The target, a response regulatory domain-containing protein from Chloroflexota, had this sequence: MAEALDERKLIAIVEDDPRLTEMFCDVLKFFGQWRVHIFSDGQIAKDQLPHVGADLVLLDVGLPSLDGGSLYKYLRGHSNTKNTPIIVMTGSRDWELHRMGLQAGILLRKPFNMQELVSIIRALLPEE

The starting design, a 64-residue minibinder, had this sequence: IPEEDLNFILMILGFLGFIQAAIDASTDEGEKREFQKLYAKELQRLEEAIPEAIRNARREAARQ

The site comprised a hydrophobic surface formed by target L20, M23, V27, F30, F31, P111, F112 and M114, bordered by the charged R19, E22, D26 and K110. Helix 1 of the binder lay across this surface, while helix 2 ran past target E22, D26, F30 and F31. All structures and effects on binding described here were computed, and should be read as plausible estimates, not measurements. Each mutant was made from, and compared with, the best design so far, termed the incumbent.

The first mutant, M11I+F18T, altered two residues of binder helix 1. M11 had nestled among target M23, K110, P111, F112 and M114, and F18 had rested against target F31, M114 and Q115. Judged against the incumbent, the mutant's predicted hold on the target was far looser. It could not be placed reliably on the target, so its contacts were unknown. Shorter, β-branched side chains may have filled the site poorly and weakened the helix, but the effects of the two substitutions could not be separated.

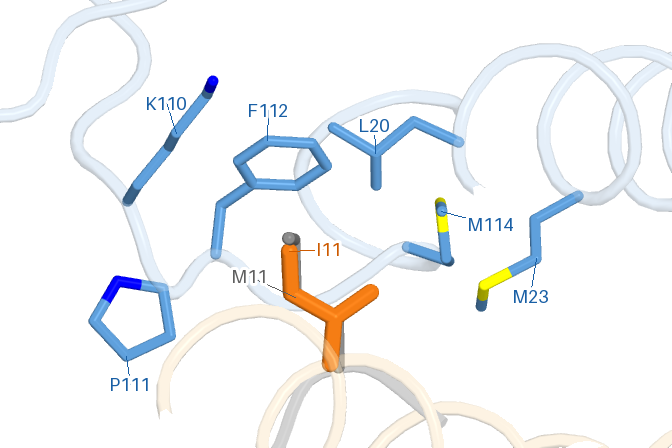
M11I is shown with the old side chain in gray, the new one in orange, and target L20, M23, K110, P111, F112 and M114 in blue. The close-ups each come from a single predicted structure, whose polar contacts are dashed; the description keeps to bonds found in a majority of the models.

E34I replaced a helix 2 glutamate that had only grazed target F30. With this substitution, the binder was predicted to be on par with the incumbent, which was retained. I34 settled against target F30, but binder F35 lost its contact with that ring, suggesting that one hydrophobic contact had been traded for another.

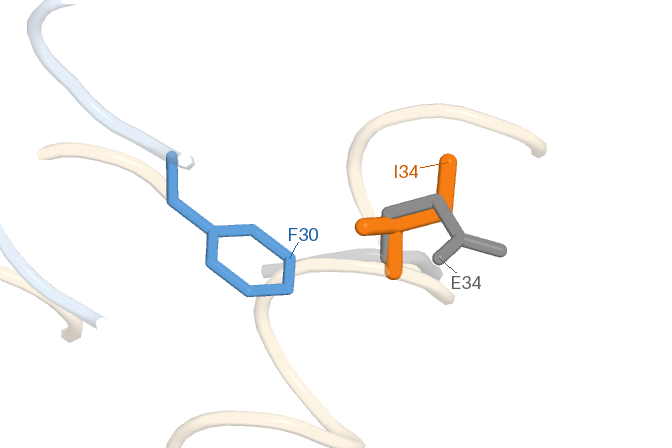
E34I is shown beside target F30.

K41R exchanged a helix 2 lysine that had formed a salt bridge with target D26. It made no appreciable difference to predicted binding and was not kept. R41 formed the same bridge, so either long, positively charged side chain appeared to suit this acidic edge of the site.

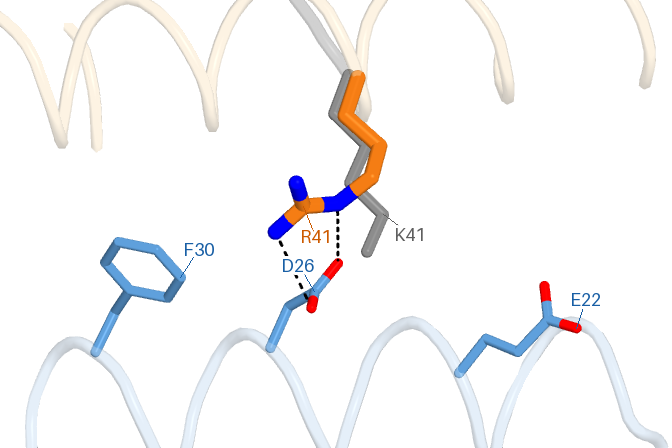
K41R is shown with target E22, D26 and F30.

I12L changed a helix 1 residue in marginal contact with target M23. Our calculations indicated that it favored complex formation, and the mutant became the incumbent. L12 still only brushed M23, while binder R45 exchanged its salt bridges to target E22 and D26 for a hydrogen bond to the backbone of target R19. These contacts did not readily explain the gain, although leucine's greater helix propensity may have contributed.

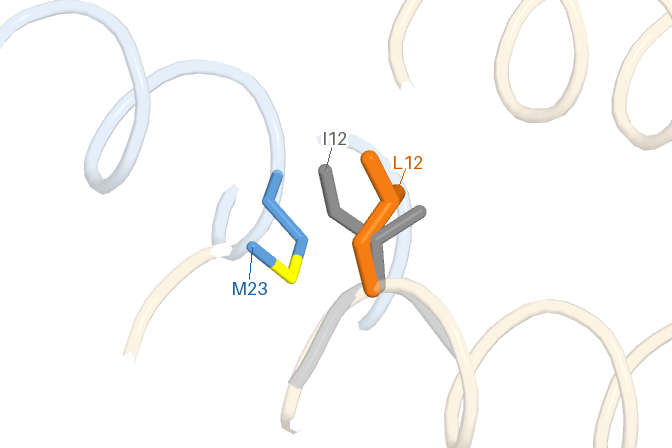
I12L is shown next to target M23.

In E4D+F8Y, binder E4 had lain at the fringe of target R19, and F8 had pressed against target R19, L20 and M23. Relative to the incumbent, the modelled hold on the target was firmer, and both substitutions were carried forward. D4 and Y8 kept the contacts of their predecessors, and binder R45 regained its salt bridge with target D26. Tyrosine may suit a spot where nonpolar side chains meet an arginine, but neither substitution was tested alone.

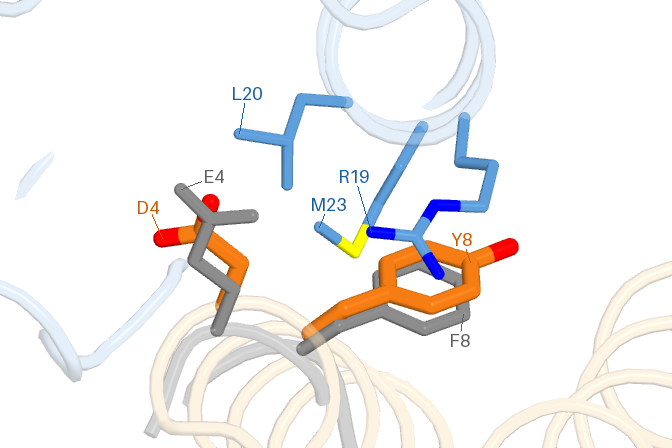
F8Y and E4D are shown with target R19, L20 and M23.

D5N+F18I altered binder D5, which had formed a salt bridge with target R19, and F18, which had lain against target F31, M114 and Q115. The mutant was predicted to be a poorer binder than the incumbent and was discarded. The neutral N5 scarcely reached R19, whereas I18 kept the same neighbors as the phenylalanine. Loss of the charge pair, of the broad aromatic surface, or of both could have been responsible.

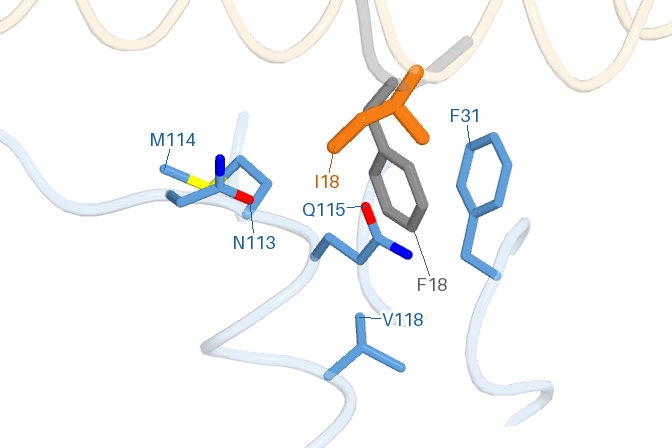
F18I is shown among target F31, N113, M114, Q115 and V118.

Y8W+K41Y replaced the tyrosine lying on target R19, L20 and M23, together with the lysine that by then bridged target E22 and D26. The pair made predicted binding weaker and was not adopted. W8 covered the same residues, Y41 leaned on E22 and hydrogen-bonded to it, and binder F18 gained contact with target V118. Removing a positive charge beside two carboxylates was a plausible cost, though the bulk of W8 may also have mattered.

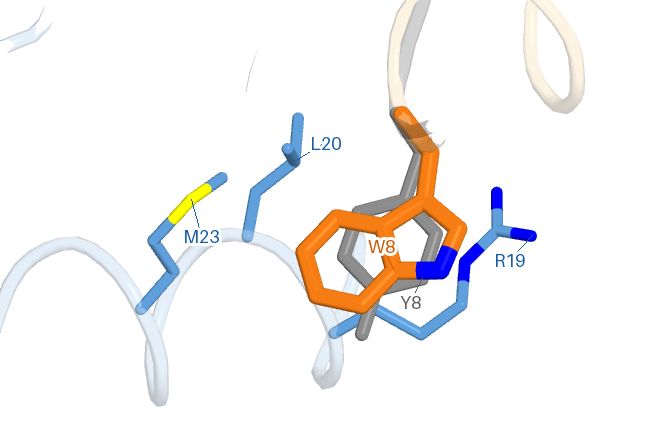
Y8W is shown against target R19, L20 and M23.

F15Y added a hydroxyl to the binder ring at the center of the interface, which had contacted target M23, D26, V27, F31 and M114. The calculations indicated that this disfavored complex formation, and F15 was retained. Y15 kept the nonpolar neighbors, but both it and binder L38 lost contact with target D26. The hydroxyl was probably hard to accommodate in such a hydrophobic setting, where it would shed water with little compensation.

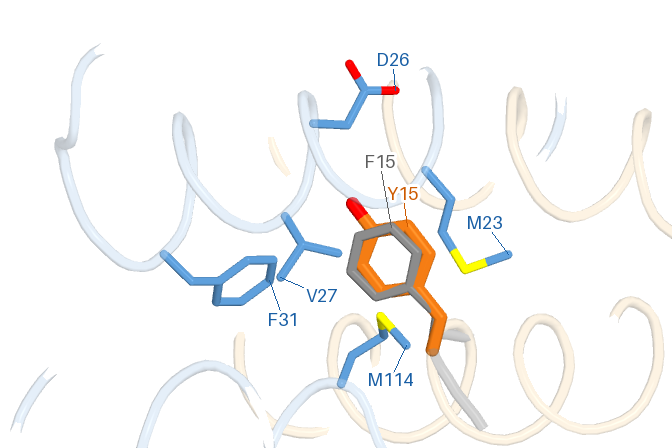
F15Y is shown amid target M23, D26, V27, F31 and M114.

N7D introduced a negative charge at a helix 1 position that had rested against target K110. The mutant's computed hold was neither firmer nor looser than that of the incumbent, which stood. D7 lay against K110 without forming a salt bridge, suggesting that merely placing opposite charges near each other was not enough here.

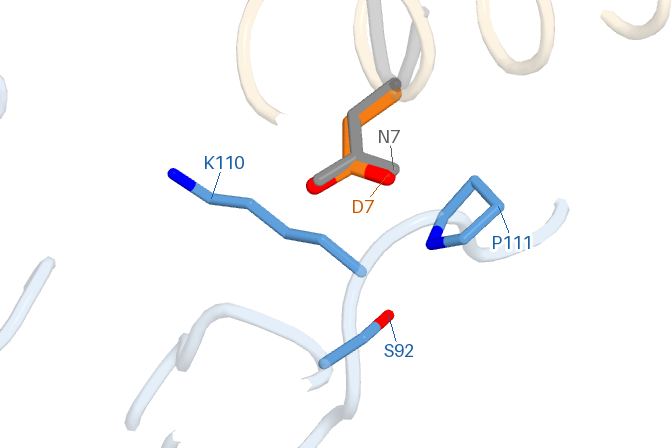
N7D is shown with target S92, K110 and P111.

D4A removed a binder carboxylate that had only skirted target R19. The resulting binder was expected to be about as good as the incumbent, and D4 stayed. A4 made similarly slight contact with R19, implying that an acidic side chain at this position contributed little to the interface.

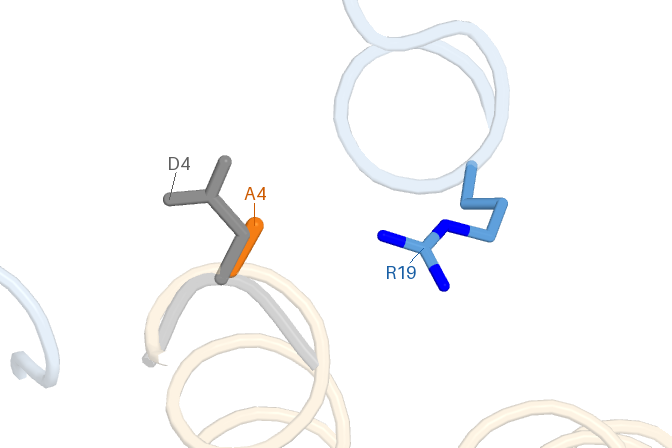
D4A is shown near target R19.

F18W enlarged the binder ring that had met target F31, M114 and Q115. It left predicted binding essentially unchanged and was not carried forward. W18 additionally reached target V118, and binder E3 gained a hydrogen bond to the backbone of target S92. There seemed to be room for a larger aromatic group, but the added contacts brought no evident benefit.

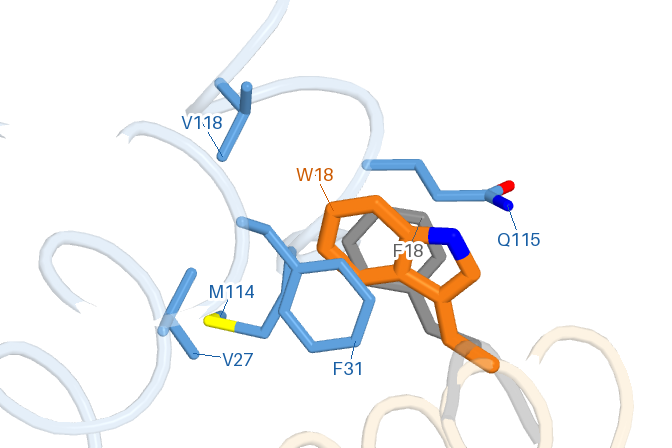
F18W is shown with target V27, F31, M114, Q115 and V118.

I19L+L38M involved helices 1 and 2, where I19 had abutted target F31 and L38 had lain across target D26 and F30. By our calculations, the pair disfavored complex formation, and the incumbent was kept. L19 made only glancing contact with F31, while M38 kept the leucine's partners. Binder E34 and K41 gained packing against target F30 and D26, respectively, but binder F15 drew away from target M23 and D26, and binder F18 from target M114. One or both substitutions may have shifted the seating of helix 1.

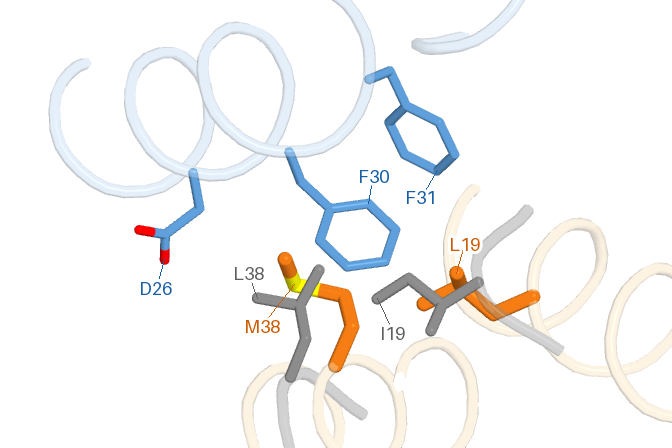
L38M and I19L are shown with target D26, F30 and F31.

E42W replaced a helix 2 glutamate that had sat close to the similarly charged target D26. Compared with the incumbent, the mutant was predicted to hold the target more firmly, and it became the new incumbent. W42 lay against target E22, M23 and D26 and hydrogen-bonded to D26. Binder M11 and K41 gained packing against target L20 and E22, respectively, although binder R45 lost its packing against E22 and its bridge to D26. The indole probably both relieved a repulsion and supplied a broad surface with a hydrogen-bond donor.

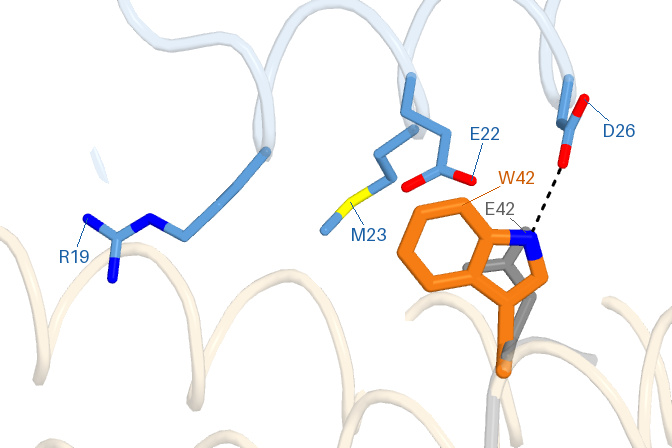
E42W is shown alongside target R19, E22, M23 and D26.

E3L changed a glutamate near the binder's N-terminus that had made only faint contact with target G91. The mutant was predicted to bind about as well as the incumbent and was set aside. L3 found no lasting partner on the target, presumably because it lay too far from the hydrophobic surface.

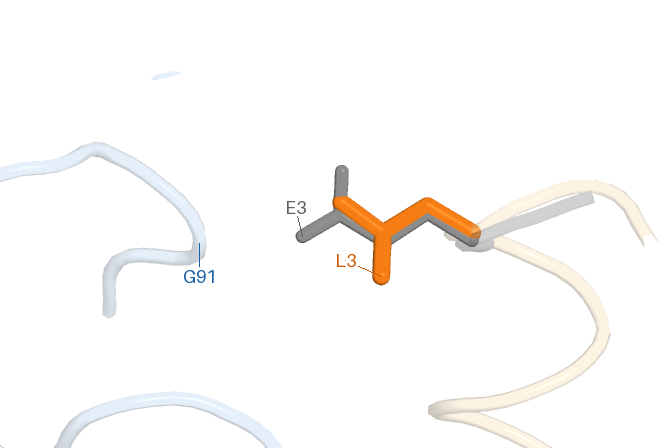
E3L is shown near target G91.

E3R reversed the charge of the same glutamate at the edge of target G91. It made computed binding no different, and E3 remained. R3 formed no persistent contact with the target either. The similar results for acidic, nonpolar and basic side chains suggested a position facing mostly solvent.

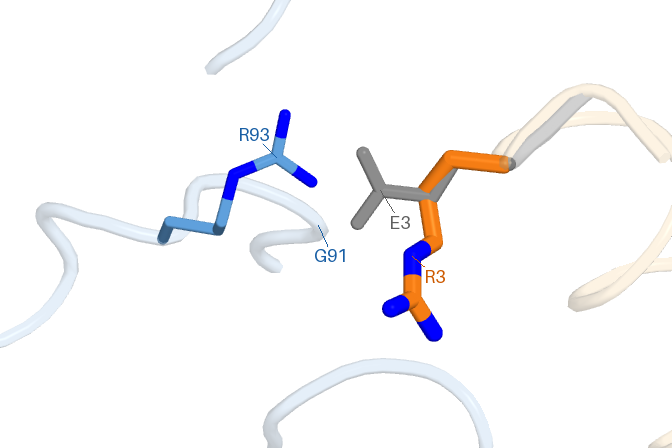
E3R is shown with target G91 and R93.

Y8W+A22L enlarged two helix 1 residues, of which Y8 had covered target R19, L20 and M23, and A22 had sat against target F31. The calculations indicated that the pair strongly disfavored complex formation, and it was rejected. W8 kept the tyrosine's neighbors, but L22 had no stable contact with the target. Binder D5 lost its bridge to target R19, and binder N7 and M11 parted from target K110 and M23, respectively. Added bulk at either position may have displaced the helix. Y8W had now appeared in two unfavorable mutants, but never alone, so its share remained uncertain.

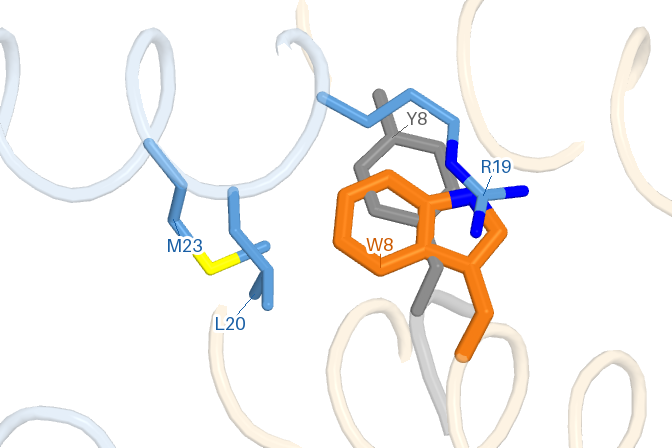
Y8W is shown beside target R19, L20 and M23.

F18Y placed a hydroxyl on the binder ring that, in the incumbent, touched target F31, M114, Q115 and V118. The modelled hold on the target was neither tighter nor looser, and F18 was kept. Y18 retained these neighbors except V118, and binder M11 lost contact with target L20. As with tryptophan, the result suggested that this position accepted various aromatic rings and that reaching V118 mattered little.

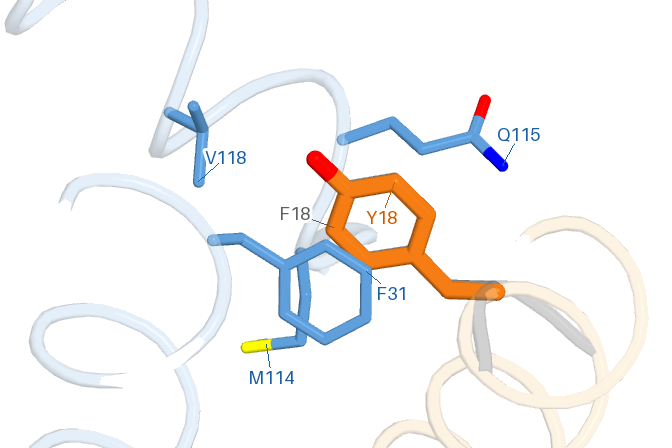
F18Y is shown among target F31, M114, Q115 and V118.

D5E+K41H altered two salt-bridging binder residues: D5 had paired with target R19, and K41 with target E22 and D26, while also lying against E22. The mutant was predicted to be a poorer binder than the incumbent and was dropped. E5 hardly engaged R19 despite keeping its charge, H41 made only a hydrogen bond to E22, and binder M11 lost contact with target L20. Loss of the salt bridges was the likely cause, although the cost could not be divided between the positions.

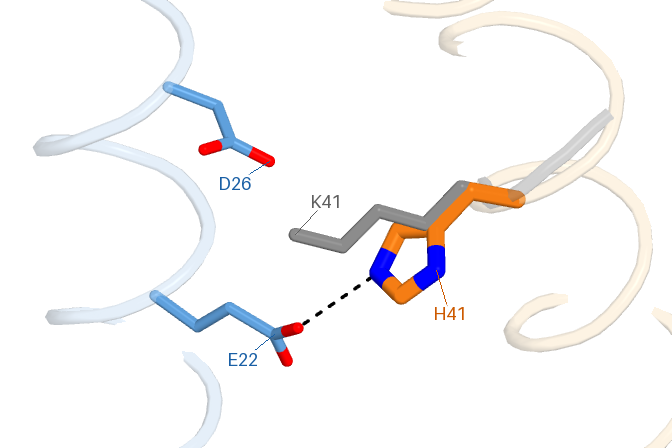
K41H is shown with target E22 and D26.

The best design overall was the incumbent established by E42W, which carried E4D+F8Y+I12L+E42W relative to the start. It was predicted to bind far better than the starting design, and its interface was modelled with confidence.

Its sequence was: IPEDDLNYILMLLGFLGFIQAAIDASTDEGEKREFQKLYAKWLQRLEEAIPEAIRNARREAARQ

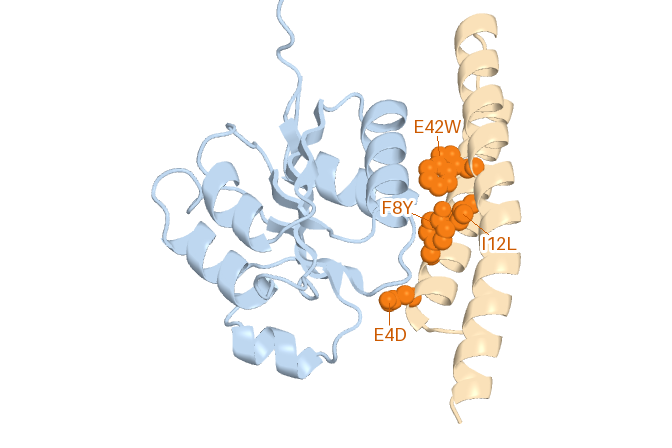
The whole final complex is shown with the target in pale blue, the binder in pale orange, and the side chains that differ from the start as orange spheres.

Taken together, the predictions favored a binder that laid a hydrophobic helix face over target M23, V27, F31, P111 and M114. Binder M11 and F15 formed its center, supported by L10, I19 and a small A22, with F35 and L38 joining from helix 2. Phenylalanine was preferred to tyrosine at position 15 and leucine to isoleucine at 12, whereas phenylalanine, tyrosine and tryptophan served about equally at 18. Tyrosine at 8 was favored in combination with E4D. Around this core, the favored designs complemented the target's charges, with aspartate at 5 facing target R19, lysine or arginine at 41 facing target D26, and tryptophan in place of glutamate at 42, beside target E22, M23 and D26. The single substitutions at binder positions 3, 4, 7 and 34 made little difference.

The predictions argued against a hydroxyl on the central ring at 15 and against keeping the glutamate at 42. On the less certain evidence of paired substitutions, they also argued against β-branched residues at 11 and 18, extra bulk at 8 and 22, reshaping the side chains at 19 and 38, and giving up the salt bridges at 5 and 41.